# Nanobody substitutions against a calcineurin-like phosphoesterase

The target was a calcineurin-like phosphoesterase domain-containing protein from the Terrabacteria group, possibly one domain of a longer chain. The site spanned a helix, neighbouring loops and a stretch of β-sheet.

Target sequence: MKILAISDIEEEYLWGNFAAEKLEGVELILSCGDLAPEYLEFLVTMTNVPLLYVHGNHDQKYDFRPPQGCVCIDGSTASVLGLRIAGLGGSMRYKEGSHMYTEEDMCRRARRLDRQIRRQGGLDVFLTHAPAAGWGDLEDRAHLGFRCFNDILERWQPDLMFHGHVHGSYVRELPTETEHDCGTRIINAFGRAETIWPREEGEKMEAKERK

Starting nanobody (VHH): QVQLVESGGALVQPGGSLRLSCAASGFTDRINVMRWYRQAPGKEREWVAAILTSSGRTTYEDSVKGRFTISRDDARNTVYLQMNSLKPEDTAVYYCAALELRIRRGGGIIKMYEHWGQGTQVTVSS

Predicted complex (target, then binder):
């Protein structure tokens, strides 16, 4: 399964002139948030691919104008083509508004989500907006990761976690992919990222070594 | 089961206009997107236009933008493709497609179904 993950920046590569090769082989689109509803709707109209999303901290418009034809999994689980997914949107609270949480508030959401993950029999992909604490976060309040995300990763050991929120301005400072201590591949989808699930060792190892 | 029937394909002169119809029948309430595709002889099928059934948002392939208009009659479950300023390169079999998105009770399991019509021939020639 080829997965396209998107976050934070509407990519001109995708939203500009369409070419079939740009989305060739993509079977699932995952949005980590902070994207215009119109961009998500555009992608759904261009492909025969389900689009699942969580909210970013700038997605208060979604509360009144959600992207139509897309599936919200913020605070819930879904299964598509045998892939088990769970989502937790939002960032660390730095001001008033929806889609921002204290660690305590997020932990309550994570506990509710944990029961849903158990009911679906496990987890293959964890979809978030903010990173897990210590794994691609920054020191400022708005870009702190959540500690309770690490509890979910350690308990369920999904193959993949996608997040956005943290700007990947230059490769040398923030890698786009890391591996969590529990073995989960953590992918920063700021802009876009493509990956294959389940991981084919030769393809991913070879591509990772080249980049 | 969803069934799609295209109509309106014809021979037209360059610069002419034509309106294609795609009538959807069966259990259509879960159709998420409806699309027009085309396939010219010896070429791969290409996307032309799409309409999101819930919002009516439309998208177009660049070569038809400004010339073609996709629209939907919700009461009749019919999608149209109005084609203006037709060119010889628009010659193709035009297919209607529908993407059905099912979410099982409890919001857990997502299944997709793709439905296709049989196609209608459009020929632009003097």
């Amino acid at each position: 399964m080829k997965i396209l993950a998107i976050s934070d920046i509407e990519e001109e590569y995708l939203w500009g002139n369409f070419a079939a090769e740009k989305l060739e082989g993509v079977e699932l689109i995952l949005s980590c948030g902070d994207l215009a509803p119109e961009y998500l709707e555009f992608l759904v109209t261009m492909t025969n691919v389900p689009l699942l999303y969580v909210h970013g901290n700038h997605d208060q418009k979604y509360d009144f104008r959600p992207p139509q034809g897309c599936v919200c999994i913020d605070g819930s689980t879904a299964s598509v083509l045998g892939l088990r997914i769970a989502g937790l949107g939002g960032s660390m609270r730095y001001k008033e508004g929806s889609h921002m949480y204290t660690e305590e508030d997020m932990c309550r959401r994570a506990r509710r989500l944990d029961r849903q993950i158990r009911r679906q029999g496990g987890l293959d992909v964890f979809l978030t907006h903010a990173p897990a604490a210590g794994w691609g976060d920054l020191e400022d309040r708005a870009h702190l990761g959540f500690r309770c995300f690490n509890d979910i990763l350690e308990r369920w050991q999904p193959d993949l976690m996608f997040h956005g929120h943290v700007h990947g301005s230059y490769v040398r400072e923030l890698p786009t992919e890391t591996e969590h201590d529990c073995g989960t591949r953590i992918i920063n989808a700021f802009g876009r990222a493509e990956t294959i699930w389940p991981r084919e060792e030769g393809e991913k190892m070879e591509a990772k070594e080249r980049k | 089961q969803v069934q799609l029937v295209e109509s309106g394909g014809a021979l037209v002169q360059p610069g002419g206009s034509l309106r294609l119809s795609c009538a959807a029948s069966g259990f259509t309430d879960r159709i998420n997107v409806m699309r027009w595709y085309r396939q010219a002889p010896g070429k791969e099928r290409e996307w032309v236009a799409a309409i999101l059934t819930s919002s009516g948002r439309t998208t177009y392939e660049d070569s038809v933008k400004g010339r073609f208009t996709i629209s939907r009659d919700d009461a009749r479950n019919t999608v149209y493709l109005q084609m203006n300023s037709l060119k010889p390169e628009d010659t193709a079999v035009y297919y209607c497609a529908a993407l059905e998105l099912r979410i099982r009770r409890g919001g857990g399991i997502i299944k997709m179904y793709e439905h296709w019509g049989q196609g209608t021939q459009v020929t632009v020639s003097s």

In the starting model, the binder's CDR2 lay along the target helix from Glu38 to Met46, CDR1 met the end of that helix and nearby loops, and CDR3 reached the strand containing target Ser79. Numbering is sequential along each chain. All structures and binding effects here were computed, and only experiments could confirm them. Each mutant was built on and compared with the reference, the best design up to that point.

## 1. Arginine 35 to glutamine, glutamate 114 to threonine

Changing arginine 35 to glutamine in CDR1 and glutamate 114 to threonine in CDR3 was predicted to diminish binding sharply. Arg35 had hydrogen-bonded to the backbone of target Val44, Thr45 and Thr47, and both original residues had bonded to target Asn48. The shorter replacements may not have sustained this network, but the mutant could not be placed reliably, and neither substitution could be blamed alone.

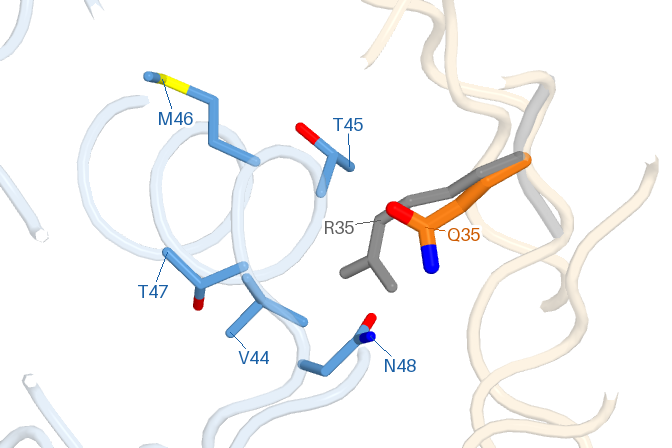
Arginine 35 to glutamine, laid onto the reference pose near target Val44 to Asn48, with the old side chain gray, the new one orange and target residues blue. Each close-up shows one of several predicted models, with close polar atoms joined by dashes; only those that persist from model to model count as bonds in the text.

## 2. Serine 55 to glutamine, arginine 57 to serine

In CDR2, serine 55 to glutamine with arginine 57 to serine left predicted binding about the same, and the reference stood. Gln55 stayed against target Gln68 but hydrogen-bonded to target Arg65 instead. Ser57 made no steady contact, giving up a salt bridge to target Glu41 while removing a positive charge near Arg65, effects that may have cancelled. Elsewhere, the binder gained contacts with target Thr45, and its Asn32 lost a bond to the backbone of target Gly69.

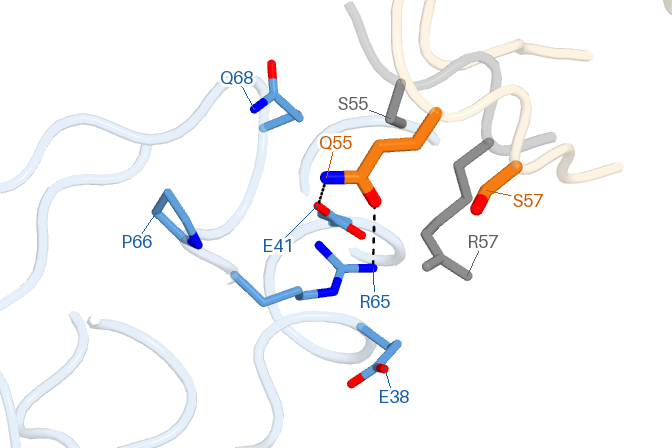
Serine 55 to glutamine and arginine 57 to serine, with target Glu38, Glu41, Arg65 and Gln68.

## 3. Glycine 108 to isoleucine

Glycine 108 to isoleucine in CDR3 made little difference to predicted binding and was not kept. The main-chain hydrogen bond to target Ser79 survived, and the new side chain rested on target Ala78. Binder Arg35 meanwhile lost its bonds to target Val44 and Asn48, possibly offsetting that gain.

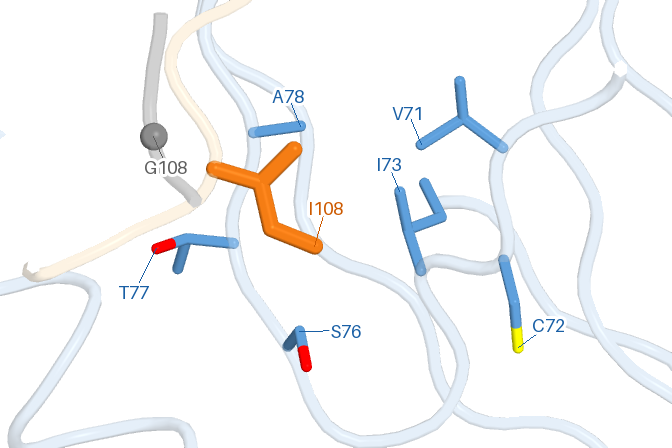
Glycine 108 to isoleucine, with target Ile73, Ser76, Thr77 and Ala78.

## 4. Isoleucine 110 to methionine

The CDR3 substitution of isoleucine 110 to methionine was predicted to diminish binding greatly. Ile110 had nestled among target Leu52, Val71, Ala78 and Val80 while its backbone paired with target Ser79. No dependable binding mode emerged for the mutant. Methionine is also hydrophobic, but its flexible, unbranched chain probably suited this patch and the strand pairing less well.

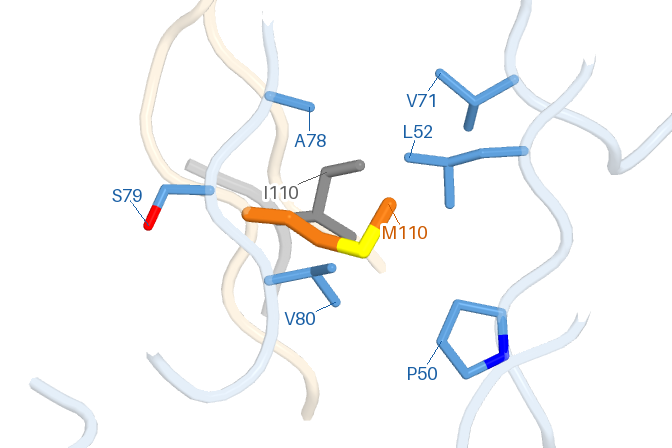
Isoleucine 110 to methionine, with target Leu52, Val71, Ala78 and Val80.

## 5. Isoleucine 110 to phenylalanine

Changing isoleucine 110 to phenylalanine also brought a steep fall in predicted binding. The model could not settle the nanobody on the target. A rigid ring may have been too bulky to sit between target Val71 and Val80 while the binder backbone remained paired with Ser79.

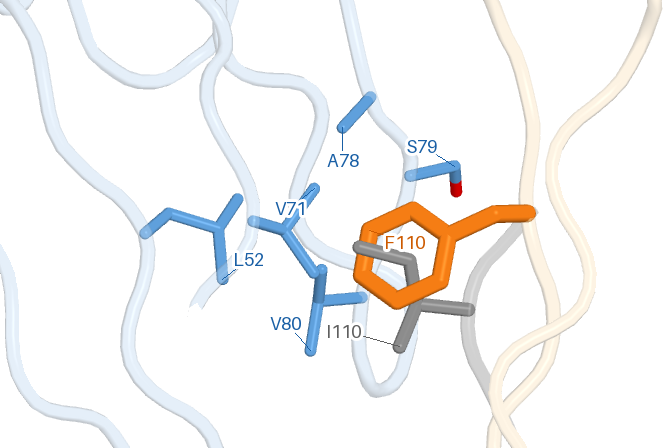
Isoleucine 110 to phenylalanine, with target Leu52, Val71, Ser79 and Val80.

## 6. Isoleucine 109 to aspartate

Isoleucine 109 to aspartate in CDR3 was predicted to diminish binding. Ile109 had only grazed target Ser79, whereas Asp109 lay against it and formed a hydrogen bond. Farther away, binder Thr59 lost contact with target Phe42. The new bond may not have repaid the cost of desolvating a charge or of replacing a residue that favours extended strands.

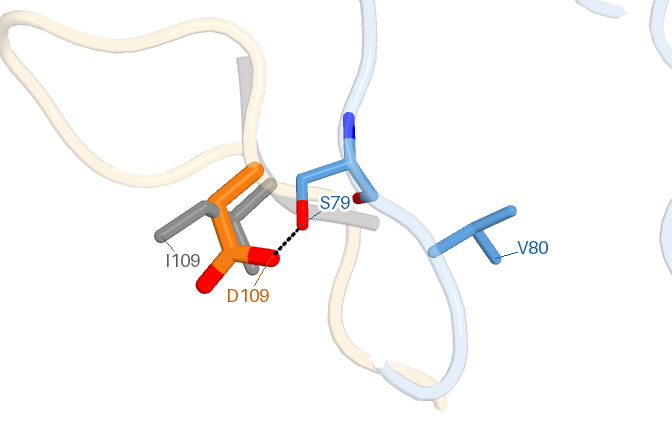
Isoleucine 109 to aspartate, with target Ser79 and Val80.

## 7. Leucine 101 to phenylalanine

With leucine 101 to phenylalanine in CDR3, predicted binding diminished severely. Leu101 had made only glancing contact with target Pro50, Gly69 and Val71, and the mutant's placement was uncertain. Such light contacts did not explain the loss, although the ring may have crowded the interface or reshaped the loop.

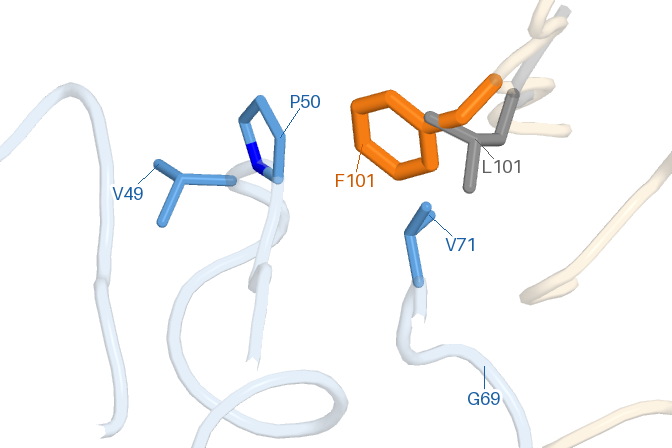
Leucine 101 to phenylalanine, with target Val49, Pro50, Gly69 and Val71.

## 8. Arginine 57 to tyrosine, glycine 108 to leucine

Together, arginine 57 to tyrosine and glycine 108 to leucine were predicted to boost binding, and this mutant became the reference. Tyr57 lay against target Glu41, Phe42 and Thr45, exchanging the salt bridge and the like charge near target Arg65 for aromatic packing on the helix. Leu108 covered target Ala78 and kept the backbone bond to Ser79. Both plausibly buried more nonpolar surface, but their contributions were not separated.

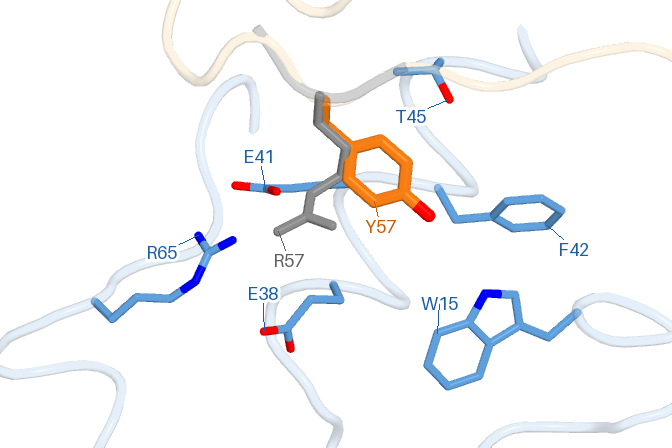
Arginine 57 to tyrosine, with target Glu41, Phe42, Thr45 and Arg65.

## 9. Asparagine 32 to glutamate, isoleucine 110 to leucine

Combining asparagine 32 to glutamate in CDR1 with isoleucine 110 to leucine was predicted to diminish binding sharply. No reliable complex was obtained. Asn32 had hydrogen-bonded to the backbone of target Gly69, and glutamate lacks its donor group. Leucine branches differently from isoleucine and may have fitted poorly against target Leu52, Val71 and Val80. Either change could have been responsible.

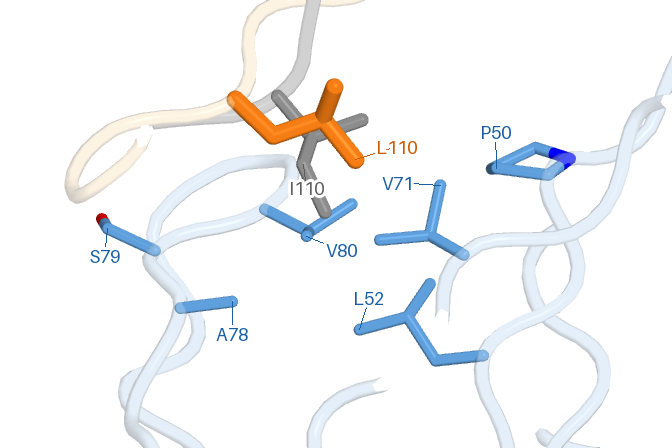
Isoleucine 110 to leucine, with target Leu52, Val71, Ser79 and Val80.

## 10. Tyrosine 57 to phenylalanine

Predicted binding was essentially unchanged by tyrosine 57 to phenylalanine, so tyrosine stayed. Phe57 met the same target residues, Glu41, Phe42 and Thr45, with small packing shifts elsewhere. This suggested that the ring supplied the contact and the hydroxyl added little.

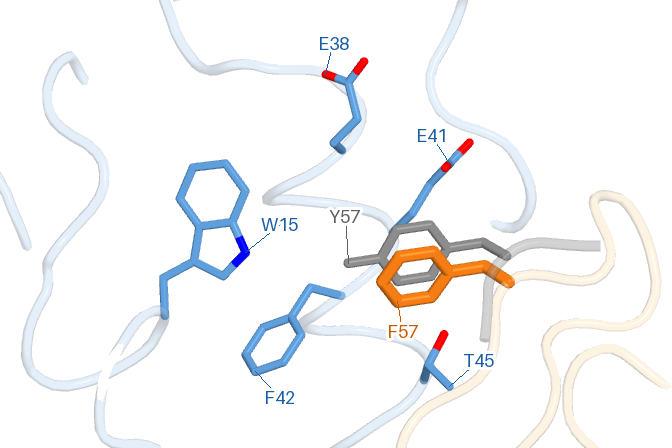
Tyrosine 57 to phenylalanine, with target Glu41, Phe42 and Thr45.

## 11. Isoleucine 110 to tyrosine, glutamate 114 to arginine

Isoleucine 110 to tyrosine with glutamate 114 to arginine greatly diminished predicted binding. The mutant had no trustworthy bound arrangement. Tyrosine brought a large, polar-tipped ring to the hydrophobic patch that had not accepted phenylalanine, while arginine reversed the charge of a residue bonded to target Asn48. Their separate costs were unknown.

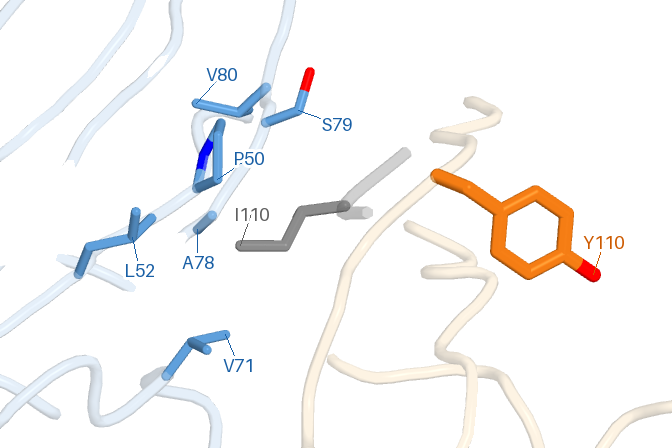
Isoleucine 110 to tyrosine, laid onto the reference pose near target Leu52, Val71 and Val80.

## 12. Glycine 107 to histidine

Glycine 107 to histidine in CDR3 was predicted to boost binding and was carried forward. Like the glycine, His107 only brushed target Thr77, Ala78 and Ser79, so its own contacts did not explain the gain. Binder Leu108 now reached Thr77, hinting that a less flexible residue helped seat the loop.

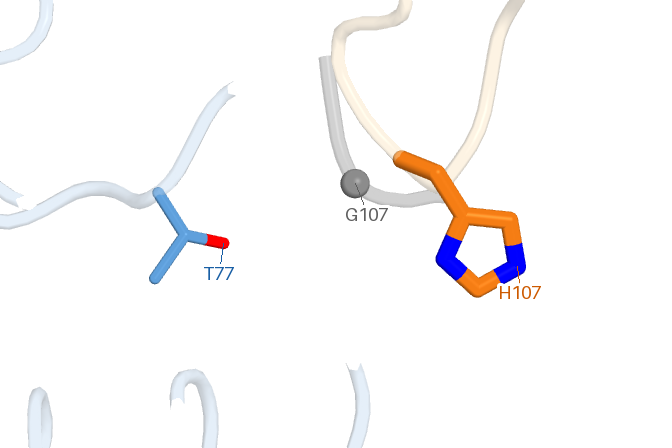
Glycine 107 to histidine, with target Thr77.

## 13. Leucine 99 to aspartate, isoleucine 103 to leucine

The CDR3 pair of leucine 99 to aspartate and isoleucine 103 to leucine held predicted binding about level and was not adopted. Asp99 remained against target Asn48, while Leu103 drew back from target Val71. Binder His107 gained contact with target Arg119, but binder Arg35 lost its bond to Asn48 and Leu108 left target Thr77. These shifts apparently balanced.

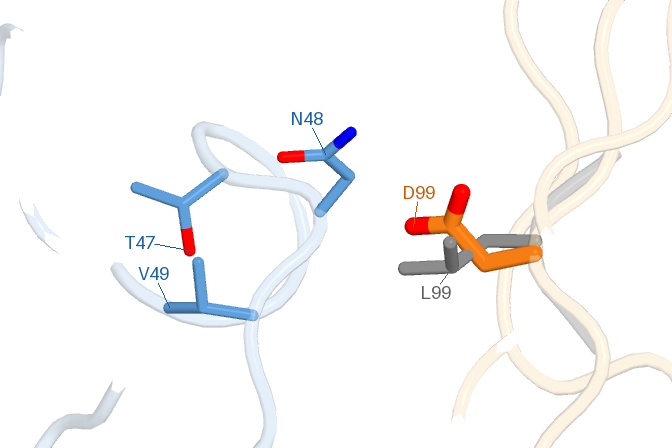
Leucine 99 to aspartate, with target Thr47, Asn48 and Val49.

## 14. Arginine 35 to serine, leucine 52 to tyrosine

Changing arginine 35 to serine and, in CDR2, leucine 52 to tyrosine was predicted to diminish binding severely. The mutant's position on the target was unresolved. Serine was probably too short to reach the backbone at the end of the target helix, and tyrosine may have overfilled the space binder Leu52 had occupied between target Glu41 and Gln68. Neither was tested alone.

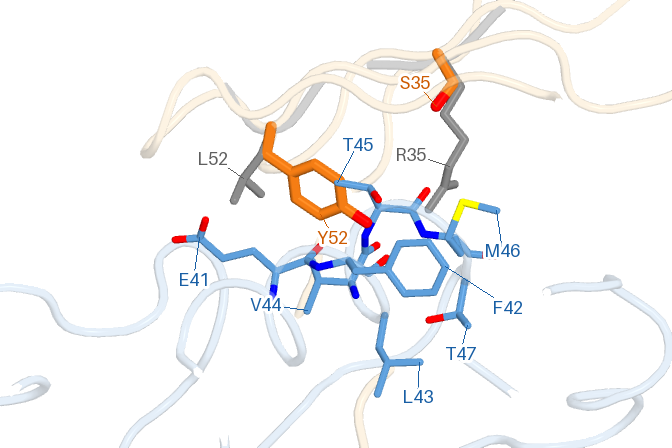
Leucine 52 to tyrosine and arginine 35 to serine, laid onto the reference pose along target Glu41 to Thr47.

## 15. Asparagine 32 to histidine, valine 33 to asparagine

A large drop in predicted binding followed asparagine 32 to histidine with valine 33 to asparagine, both in CDR1. His32 touched target Gly69 without the former hydrogen bond. Asn33 traded nonpolar contact with target Val44 and Thr45 for a bond to the Val44 backbone, which binder Arg35 then no longer made. Each lost bond had disappeared without net cost in mutant 2 or 3, so burying a polar group in place of valine may also have mattered.

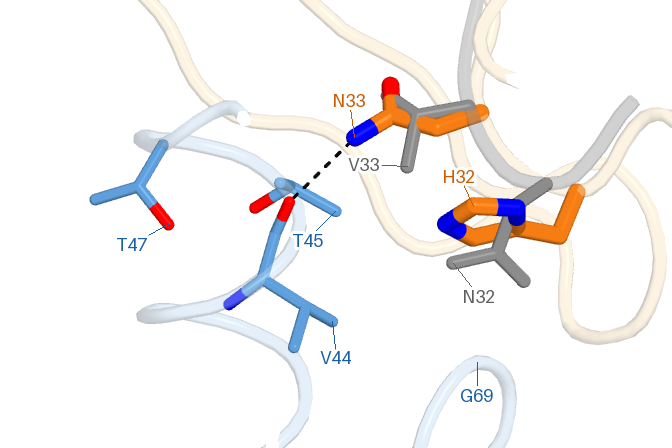
Valine 33 to asparagine and asparagine 32 to histidine, with target Val44, Thr45, Thr47 and Gly69.

## 16. Serine 54 to glycine, leucine 99 to threonine

Serine 54 to glycine in CDR2, paired with leucine 99 to threonine, was predicted to boost binding and gave a new reference. Gly54 largely withdrew from target Gln68, while Thr99 hydrogen-bonded to target Asn48, which leucine had merely leaned against. Binder Thr59 and Met112 gained packing with target Thr45 and Val49, respectively. A small hydroxyl side chain plausibly suited the Asn48 amide, though the glycine may have contributed too.

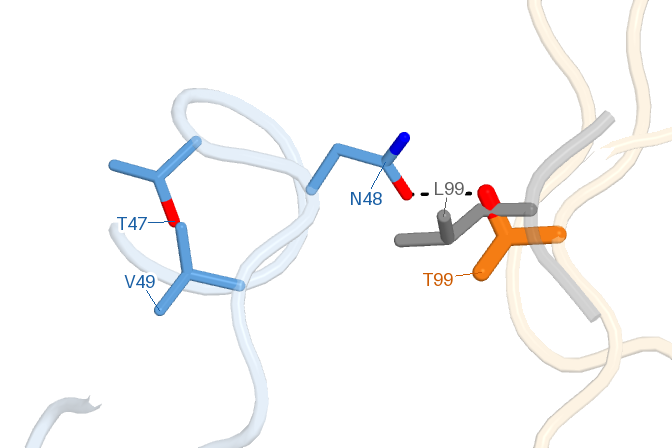
Leucine 99 to threonine, with target Thr47, Asn48 and Val49.

## 17. Asparagine 32 to phenylalanine, tyrosine 57 to phenylalanine

Asparagine 32 to phenylalanine with tyrosine 57 to phenylalanine was predicted to diminish binding. Phe32 contacted target Val44 and Gly69 but lost the hydrogen bond to the latter. Phe57 stayed on target Glu41 and Phe42 but no longer reached Glu38. Because Phe57 alone had been neutral in an earlier reference, Phe32 was the likelier cause.

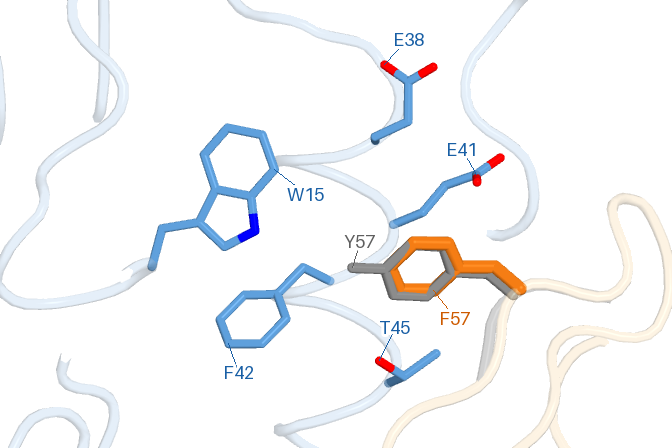
Tyrosine 57 to phenylalanine, with target Glu38, Glu41 and Phe42.

## The resulting design and the target's preferences

Mutant 16 was the best overall, with predicted binding far above the start and a confidently modelled interface. It carried serine 54 to glycine, arginine 57 to tyrosine, leucine 99 to threonine, glycine 107 to histidine and glycine 108 to leucine.

Final nanobody: QVQLVESGGALVQPGGSLRLSCAASGFTDRINVMRWYRQAPGKEREWVAAILTGSGYTTYEDSVKGRFTISRDDARNTVYLQMNSLKPEDTAVYYCAATELRIRRGHLIIKMYEHWGQGTQVTVSS

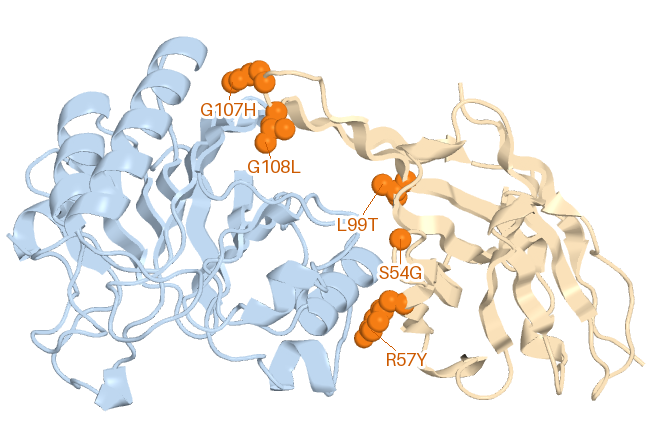
The final complex, with the target pale blue, the binder pale orange and side chains that differ from the start as orange spheres.

At the target's sheet, the predictions favoured backbone pairing of binder positions 108 and 110 with target Ser79, and isoleucine at 110 against target Leu52, Val71 and Val80. Leu108 and His107 were favoured alongside it. Along the helix, the better designs had an aromatic ring at binder position 57, with or without a hydroxyl, and Thr59 on target Thr45.

At the helix end and loops, the predictions favoured well-placed polar groups: binder Arg35 reaching the target backbone, Thr99 and Glu114 bonding to target Asn48, and Asn32 beside target Gly69.

They argued against methionine or an aromatic ring at binder position 110, phenylalanine at 101 and aspartate at 109. Binder Asn32, Val33, Arg35, Leu52 and Glu114 also appeared best left alone, although that evidence, like the evidence against leucine at 110, came only from paired substitutions.